# Tuning an antibody against a putative pterin dehydratase

The starting design is an antibody Fv that sits across strands, loops and helices of its target, a putative pterin-4-alpha-carbinolamine dehydratase from an unclassified Limnohabitans. All structures and binding outcomes here are computed predictions, not measurements.

Target sequence: MSNDLLSTDQVEDCLKNLHQWTCNFSDLYISKVWRFESYQTAIAMLVKVSELADRQNHHPEITSSYTQVRIKLWTHDAQGLTRKDFELAKAIDQLVEQEFLPTK

Starting design: VH: QVQLVQSGAEVKKPGASVKVSCRASGYTLTNYFISWVRQAPGQGLEWMGWILPNGDTTDYSQKLQGRVTMTTDTSTNTVYMELRTLQSDDTAVYYCARDTLDGDSSYFFYPMGVWGQGTTVTVSS VL: DVVMTQSPLSLPVTLGQPASISCRSSQSLLYSSGKNFLNWFQQGPGQSPRRLIYKASDRSSGVPDRFSGSGSGTDFTLKISRVEAEDVGVYYCMQDFTSRFTFGGGTKVEIK

This is the structural model for those sequences.
Amino acid sequence: MSNDLLSTDQVEDCLKNLHQWTCNFSDLYISKVWRFESYQTAIAMLVKVSELADRQNHHPEITSSYTQVRIKLWTHDAQGLTRKDFELAKAIDQLVEQEFLPTK
Amino acid sequence: QVQLVQSGAEVKKPGASVKVSCRASGYTLTNYFISWVRQAPGQGLEWMGWILPNGDTTDYSQKLQGRVTMTTDTSTNTVYMELRTLQSDDTAVYYCARDTLDGDSSYFFYPMGVWGQGTTVTVSS
Amino acid sequence: DVVMTQSPLSLPVTLGQPASISCRSSQSLLYSSGKNFLNWFQQGPGQSPRRLIYKASDRSSGVPDRFSGSGSGTDFTLKISRVEAEDVGVYYCMQDFTSRFTFGGGTKVEIK
Repeated sequence: MSNDLLSTDQVEDCLKNLHQWTCNFSDLYISKVWRFESYQTAIAMLVKVSELADRQNHHPEITSSYTQVRIKLWTHDAQGLTRKDFELAKAIDQLVEQEFLPTK
Repeated sequence: QVQLVQSGAEVKKPGASVKVSCRASGYTLTNYFISWVRQAPGQGLEWMGWILPNGDTTDYSQKLQGRVTMTTDTSTNTVYMELRTLQSDDTAVYYCARDTLDGDSSYFFYPMGVWGQGTTVTVSS
Repeated sequence: DVVMTQSPLSLPVTLGQPASISCRSSQSLLYSSGKNFLNWFQQGPGQSPRRLIYKASDRSSGVPDRFSGSGSGTDFTLKISRVEAEDVGVYYCMQDFTSRFTFGGGTKVEIK
């Protein structure tokens, strides 16, 4: 039952494999922002992210402002970043790519 | 039309700080990322960081992490870049540049489509 | 950080002739949607930089069609089909696949 806190080097390595996620090293969270073509699309993305978070039993902080969605991830019990944060970040990127990007 | 207008040239001594402004017109500041890029005399472009003014999200280059801070003032539609503990090799022209959105898709920001005129910062004793 | 390598460093060209500039990335810039997060910038003498190309091949607004970008993954090319006098300057590639952007070292284009 280890939620091992990632080192700075491990965080940097994990970030290289993600598309445009950034890390706040002072407050120890990762975040990304999307902008969608409509409010309805942004809300639909939120709903899908909520379902994904429930399946992984790991829940982000989500901020919605019209067509923009910000997602912040950290592990509360670890008071920082763990592999769960990066697993969910990767899954969110895949979700957006599969369901919310134009195929052409 | 979209414009980015930067503050005027600065001369600083080593150890001081500089704060360069970038005032946006023709759009609402909070909707677009702003990058800062510098260019030392005779050198290439060096990305310093970006800020998304809505929520003050930032990322900085590893080289400058800890010395640079980017902030916004939405009441004046202005982004600021502050570089601390200046040394002579910080002498450069400093540019701000705004992202654009893809005309066929609103899902991605594409970097640095609109540029400011540049601000010369000279660090000398 | 992602390292961007340009070649050549200096490119003397004849007016009206084609020019080609290469850029290589230390990691793939190909996103799963098939898009590459690679940009080209042009900087004329004494001027601010100008974005020419984004997504490896899409021209920014107002960029003449004599400029074209190509490539995928780690290897990218900027071509000027017929060099004009106003094309003199330094050209930079830049990746925005990661949140920390990185520029190539630049290629100086000069008229012979």

Numbering runs sequentially along each chain. Antibody residues carry VH or VL, and all others belong to the target.

In CDR-H2, VH Leu52 rests on Val33, while VH Asn54 and VH Thr57 hydrogen-bond to Gln68 and Arg70, respectively. CDR-H3 gathers around Arg35, whose backbone pairs with that of VH Tyr107. Aromatic rings from both chains surround His19, and CDR-L3 holds Gln20 through backbone hydrogen bonds.

## VL Y31K

How does VL Y31K affect predicted binding?

Result: Unfavourably; predicted binding suffers. VL Tyr31, in CDR-L1, lies against His19, and a flexible, charged lysine may be a poor substitute for its flat ring. The variant cannot be placed reliably, so its contacts are unknown. The starting design remains the working design.

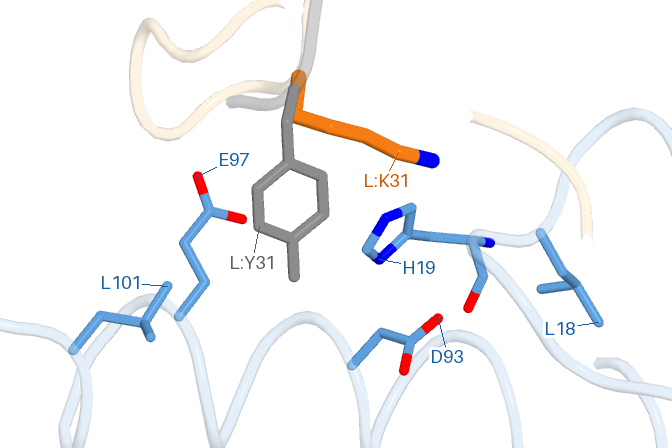
VL Y31K is laid onto the earlier pose near His19, Asp93 and Glu97, with the old side chain gray, the new one orange and target residues blue. Each close-up shows one of several predicted models, with close polar atoms joined by dashes; the discussion ignores those that don't recur across predictions.

## VL Y31A and VL F101D

Does pairing VL Y31A with VL F101D sacrifice predicted binding strength?

Result: Yes, predicted strength falls, and neither mutation is kept. Alanine removes a ring from beside His19, while aspartate puts a charge where VL Phe101 only grazes Gln20. No trustworthy pose emerges, and either change could be responsible.

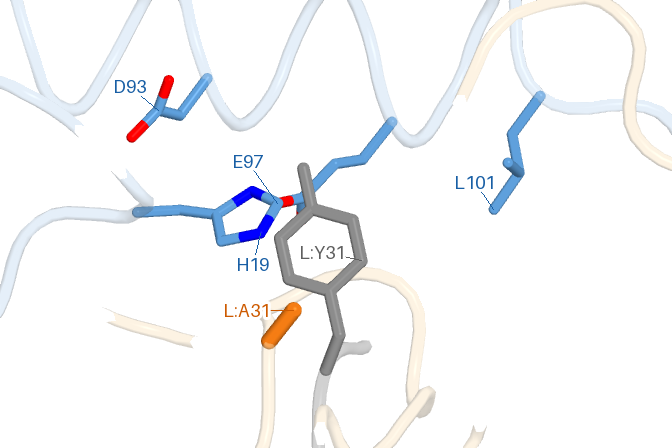
VL Y31A is shown with His19, Asp93, Glu97 and Leu101.

## VH G55F

Is the VH G55F variant expected to keep, gain or lose binding?

Result: It is likely to gain a great deal. VH Gly55, in CDR-H2, hardly reaches Arg70, whereas phenylalanine spreads over Val33, Thr63, Ser65, Gln68, Val69 and Arg70. The ring probably helps by covering a strand surface that glycine leaves bare, since even polar residues offer carbon atoms to pack against. Elsewhere, VH Asp99 gains a salt bridge to Arg35. This variant becomes the working design.

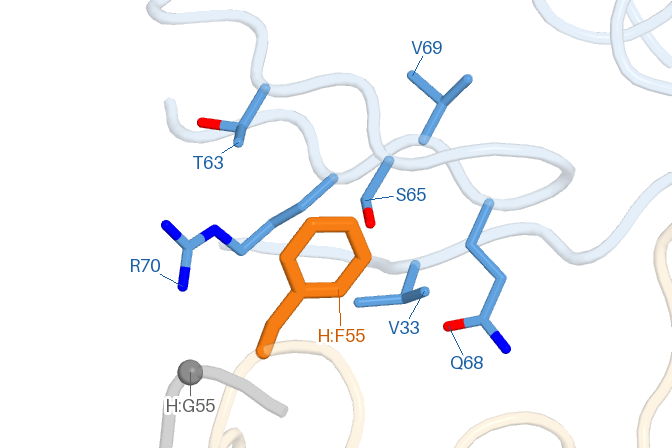
VH G55F is shown with Val33, Thr63, Ser65, Gln68, Val69 and Arg70.

## VH D59H

What does VH D59H do to modelled binding?

Result: Modelled binding is essentially unaltered. Aspartate and histidine both lean on Thr22 from CDR-H2, which suggests that this contact needs no negative charge. A salt bridge between VL Arg100 and Glu12 appears without evident benefit, and the working design keeps its aspartate.

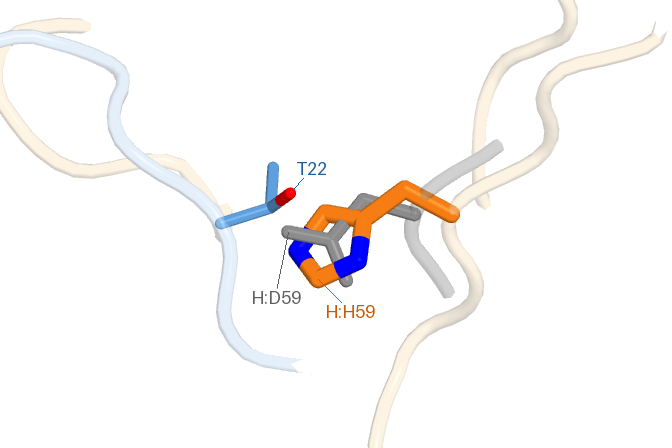
VH D59H is shown beside Thr22.

## VH F55K, VH L101I and VH S106G

Do VH F55K, VH L101I and VH S106G together cost predicted binding strength?

Result: Yes, the predicted loss is large, and the variant is dropped. In the working design, VH Phe55 covers the strands, VH Leu101 meets Arg35 and VH Ser106 makes only glancing contact. The variant has no dependable pose. Trading the ring for a positive charge near Arg70 is a plausible cause, though it is not tested alone.

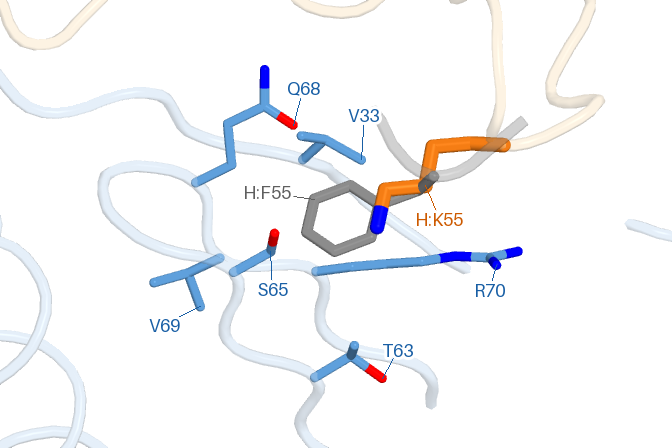
VH F55K is shown with residues including Val33, Gln68 and Arg70.

## VH S105G and VH Y107V

Should we expect VH S105G with VH Y107V to keep, gain or lose binding?

Result: A gain is likely. In the working design, VH Tyr107 lies against Val96, Glu97 and Leu101; the smaller valine settles on Phe36 instead. VH position 105 stays peripheral, brushing Arg35 as serine and Glu37 and Pro102 as glycine. VH Phe109 now also reaches Val33. Less bulk and more flexibility may let CDR-H3 seat better, and both mutations are carried forward.

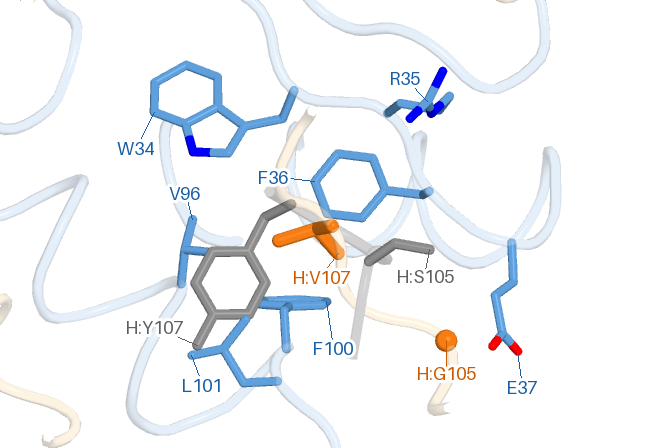
VH Y107V and VH S105G are shown with residues including Arg35, Phe36, Glu37 and Leu101.

## VH T57L and VH F108S

What is the predicted effect of VH T57L with VH F108S?

Result: Predicted binding suffers badly, so the working design stands. Leucine cannot make the side-chain hydrogen bond that VH Thr57 offers Arg70. VH Phe108 presses against His19 and Leu101, while serine scarcely reaches His19. Either loss could matter, and a new hydrogen bond from VL Tyr31 to Asp93 evidently does not compensate.

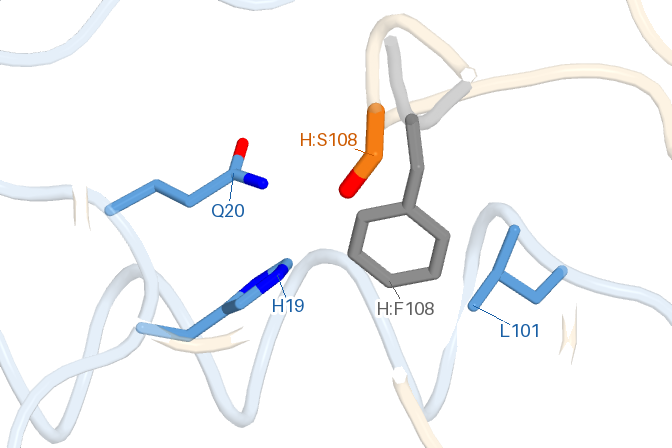
VH F108S is shown with His19, Gln20 and Leu101.

## VH L101D

Does VH L101D give up any computed binding strength?

Result: No, computed strength is roughly preserved. VH Leu101, in CDR-H3, rests against Arg35. Aspartate might be expected to pair with that arginine, but here it makes only faint contact, while VH Val107 picks up packing against Arg35. Nearby opposite charges do not guarantee a salt bridge. The working design is unchanged.

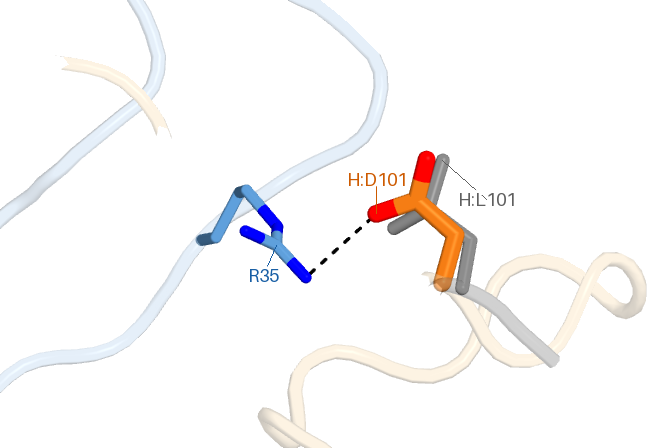
VH L101D is shown beside Arg35.

## VH N31W, VH L101D and VL S99A

Is a variant with VH N31W, VH L101D and VL S99A expected to keep, gain or lose binding?

Result: It is likely to gain binding. In CDR-H1, VH Trp31 retains the asparagine's backbone hydrogen bonds to Arg35 and Gln68 and adds packing against Tyr66. This time VH Asp101 does form a salt bridge with Arg35. VL Ala99 still touches Gln20 and Thr22 but loses the serine's hydrogen bond to Thr22, which now bonds to VH Asp59.

Because VH L101D alone is neutral, the gain probably needs at least one of its companions. All three enter the working design.

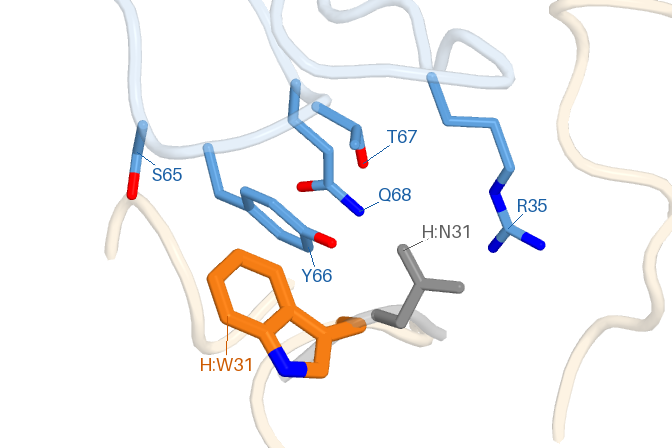
VH N31W is shown with Arg35, Ser65, Tyr66, Thr67 and Gln68.

## VH W31T, VH D99L and VL A99I

How does modelled binding respond to VH W31T, VH D99L and VL A99I?

Result: Modelled binding falls sharply, and none is kept. VH Thr31 holds the backbone bond to Gln68 but lets go of Arg35 and Tyr66. Uncharged VH Leu99 cannot replace the aspartate's salt bridge to Arg35, and VL Ile99 touches Gln20 but no longer Thr22. VH Val107 also loses its backbone pairing with Arg35. A weakened network around that arginine may explain the fall, even though VH Tyr32 gains a hydrogen bond to it.

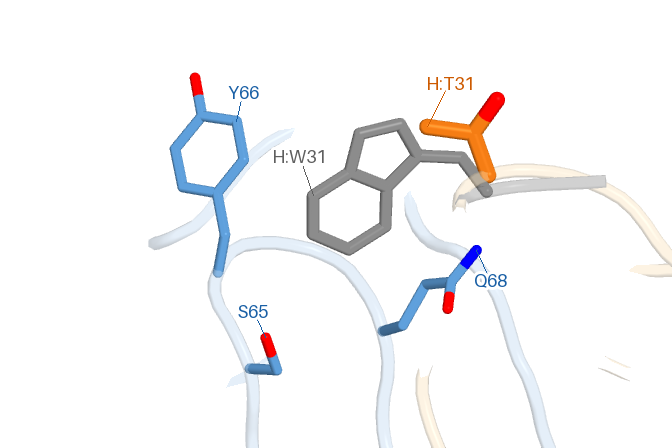
VH W31T is shown with Ser65, Tyr66 and Gln68.

## VH L52Y, VH F55Q and VH S106T

Is predicted strength sacrificed by combining VH L52Y, VH F55Q and VH S106T?

Result: Yes, predicted strength drops steeply, and the working design stays. VH Tyr52 keeps the leucine's contact with Val33 and adds a hydrogen bond to Gln68, while VH position 106 remains marginal. VH Gln55 bonds to Arg70 but abandons the rest of the phenylalanine's patch, and VH Trp31 loses its hold on Arg35, Tyr66 and Gln68. The added hydrogen bonds appear to be a poor exchange for broad packing.

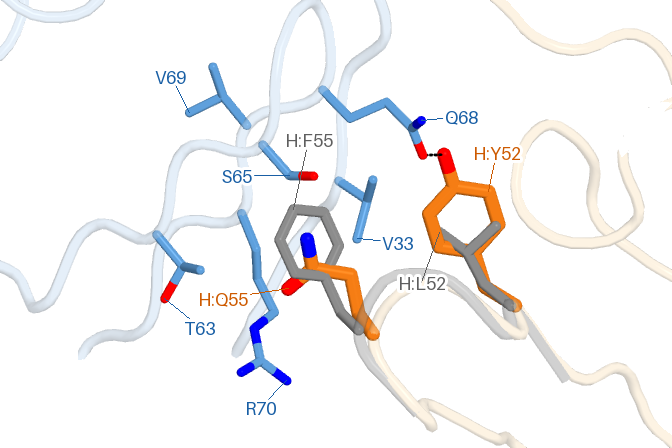
VH F55Q and VH L52Y are shown with residues including Val33, Gln68 and Arg70.

## VH D101E

Would you expect VH D101E to keep, gain or lose binding?

Result: It is likely to keep it. Glutamate preserves the salt bridge to Arg35, and its longer chain also lies against the arginine. Elsewhere, VL Ser32 loses a hydrogen bond to Glu97. Either acid seems to suit this position, and the working design retains aspartate.

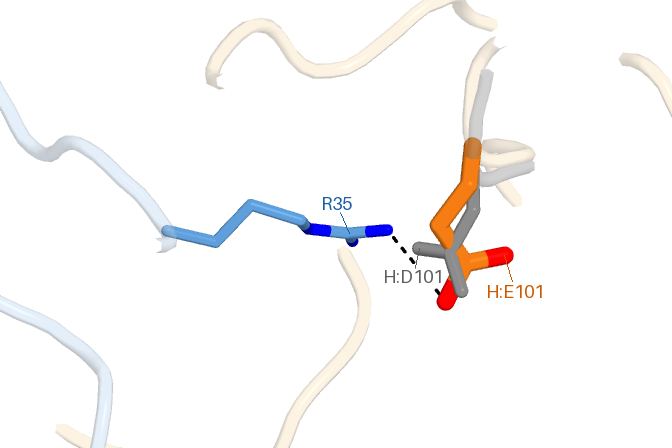
VH D101E is shown beside Arg35.

## VH F108T, VL Y31H and VL D96H

What effect do VH F108T, VL Y31H and VL D96H have on predicted binding?

Result: The predicted effect is strongly unfavourable, and the variant is set aside. VH Thr108 only skims His19 and Gln20, whereas phenylalanine packs against His19 and Leu101. VL His31 stays on His19 and bonds to Glu97 in place of the Asp93 backbone, and VL His96 adds a hydrogen bond to Gln20. Meanwhile, VH Val107 loses its backbone pairing with Arg35, and VH Phe109 leaves Trp34. Both variants that remove VH Phe108 fare very poorly, which suggests that its ring matters, although neither isolates it.

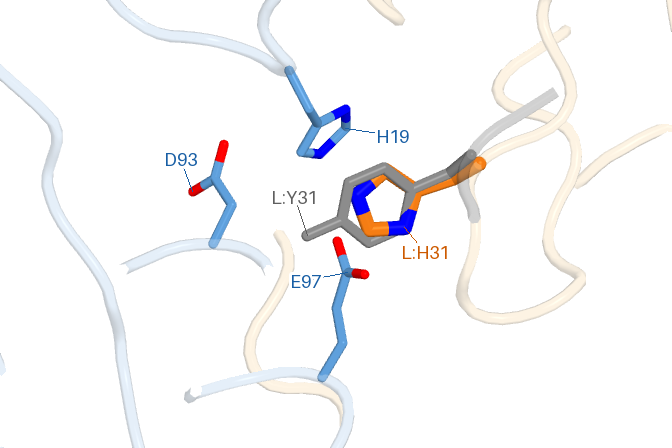
VL Y31H is shown with His19, Asp93 and Glu97.

## VH F109L and VL F101Y

Does VH F109L with VL F101Y sacrifice modelled binding strength?

Result: Yes, modelled strength declines, and neither is adopted. VH Phe109 spans Val33, Trp34 and Arg35, but leucine reaches only Arg35. That arginine also loses its salt bridge with VH Asp99 and its bond to the VH Trp31 backbone. VL position 101 merely brushes Gln20 with either ring, so the VH mutation is the likelier cause.

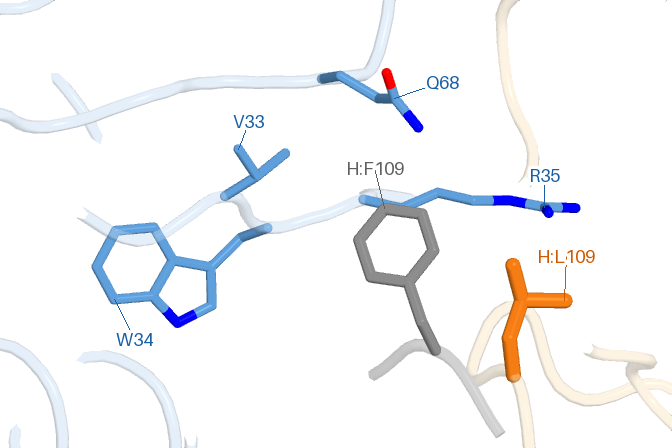
VH F109L is shown with Val33, Trp34, Arg35 and Gln68.

## The final design

The best design overall carries VH N31W, G55F, L101D, S105G and Y107V, together with VL S99A. It is predicted to bind far better than the start, and its interface is modelled with confidence.

Final sequence: VH: QVQLVQSGAEVKKPGASVKVSCRASGYTLTWYFISWVRQAPGQGLEWMGWILPNFDTTDYSQKLQGRVTMTTDTSTNTVYMELRTLQSDDTAVYYCARDTDDGDGSVFFYPMGVWGQGTTVTVSS VL: DVVMTQSPLSLPVTLGQPASISCRSSQSLLYSSGKNFLNWFQQGPGQSPRRLIYKASDRSSGVPDRFSGSGSGTDFTLKISRVEAEDVGVYYCMQDFTARFTFGGGTKVEIK

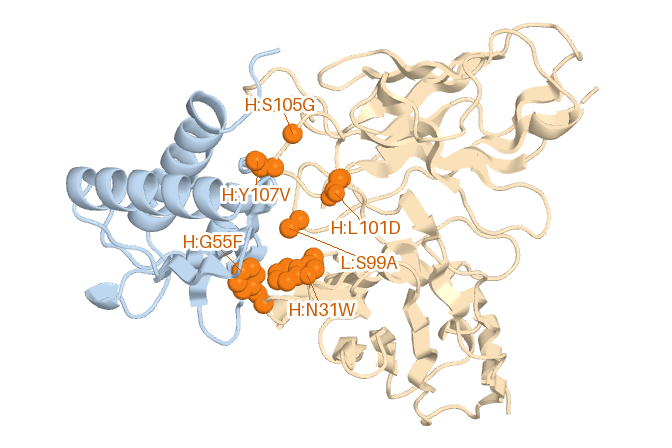
The final complex shows the target in pale blue and the antibody in pale orange, with side chains that differ from the start as orange spheres.

## What this target wants

The predictions most clearly favour phenylalanine at VH 55, covering the strand surface that includes Val33, Gln68 and Arg70. They also favour rings beside His19, with tyrosine at VL 31 and, judging from combined mutations, phenylalanine at VH 108.

Around Arg35, the favoured arrangement has aspartate at VH 99, either acid at VH 101, a compact valine at VH 107 and phenylalanine at VH 109, with tryptophan at VH 31 reaching Tyr66. Most of these preferences also rest on combined mutations. VH 59 accepts aspartate or histidine.

The predictions argue against replacing the interface rings with small or polar side chains, or disturbing the salt bridges and backbone pairing at Arg35. Extra hydrogen bonds do not rescue the variants that give up this packing.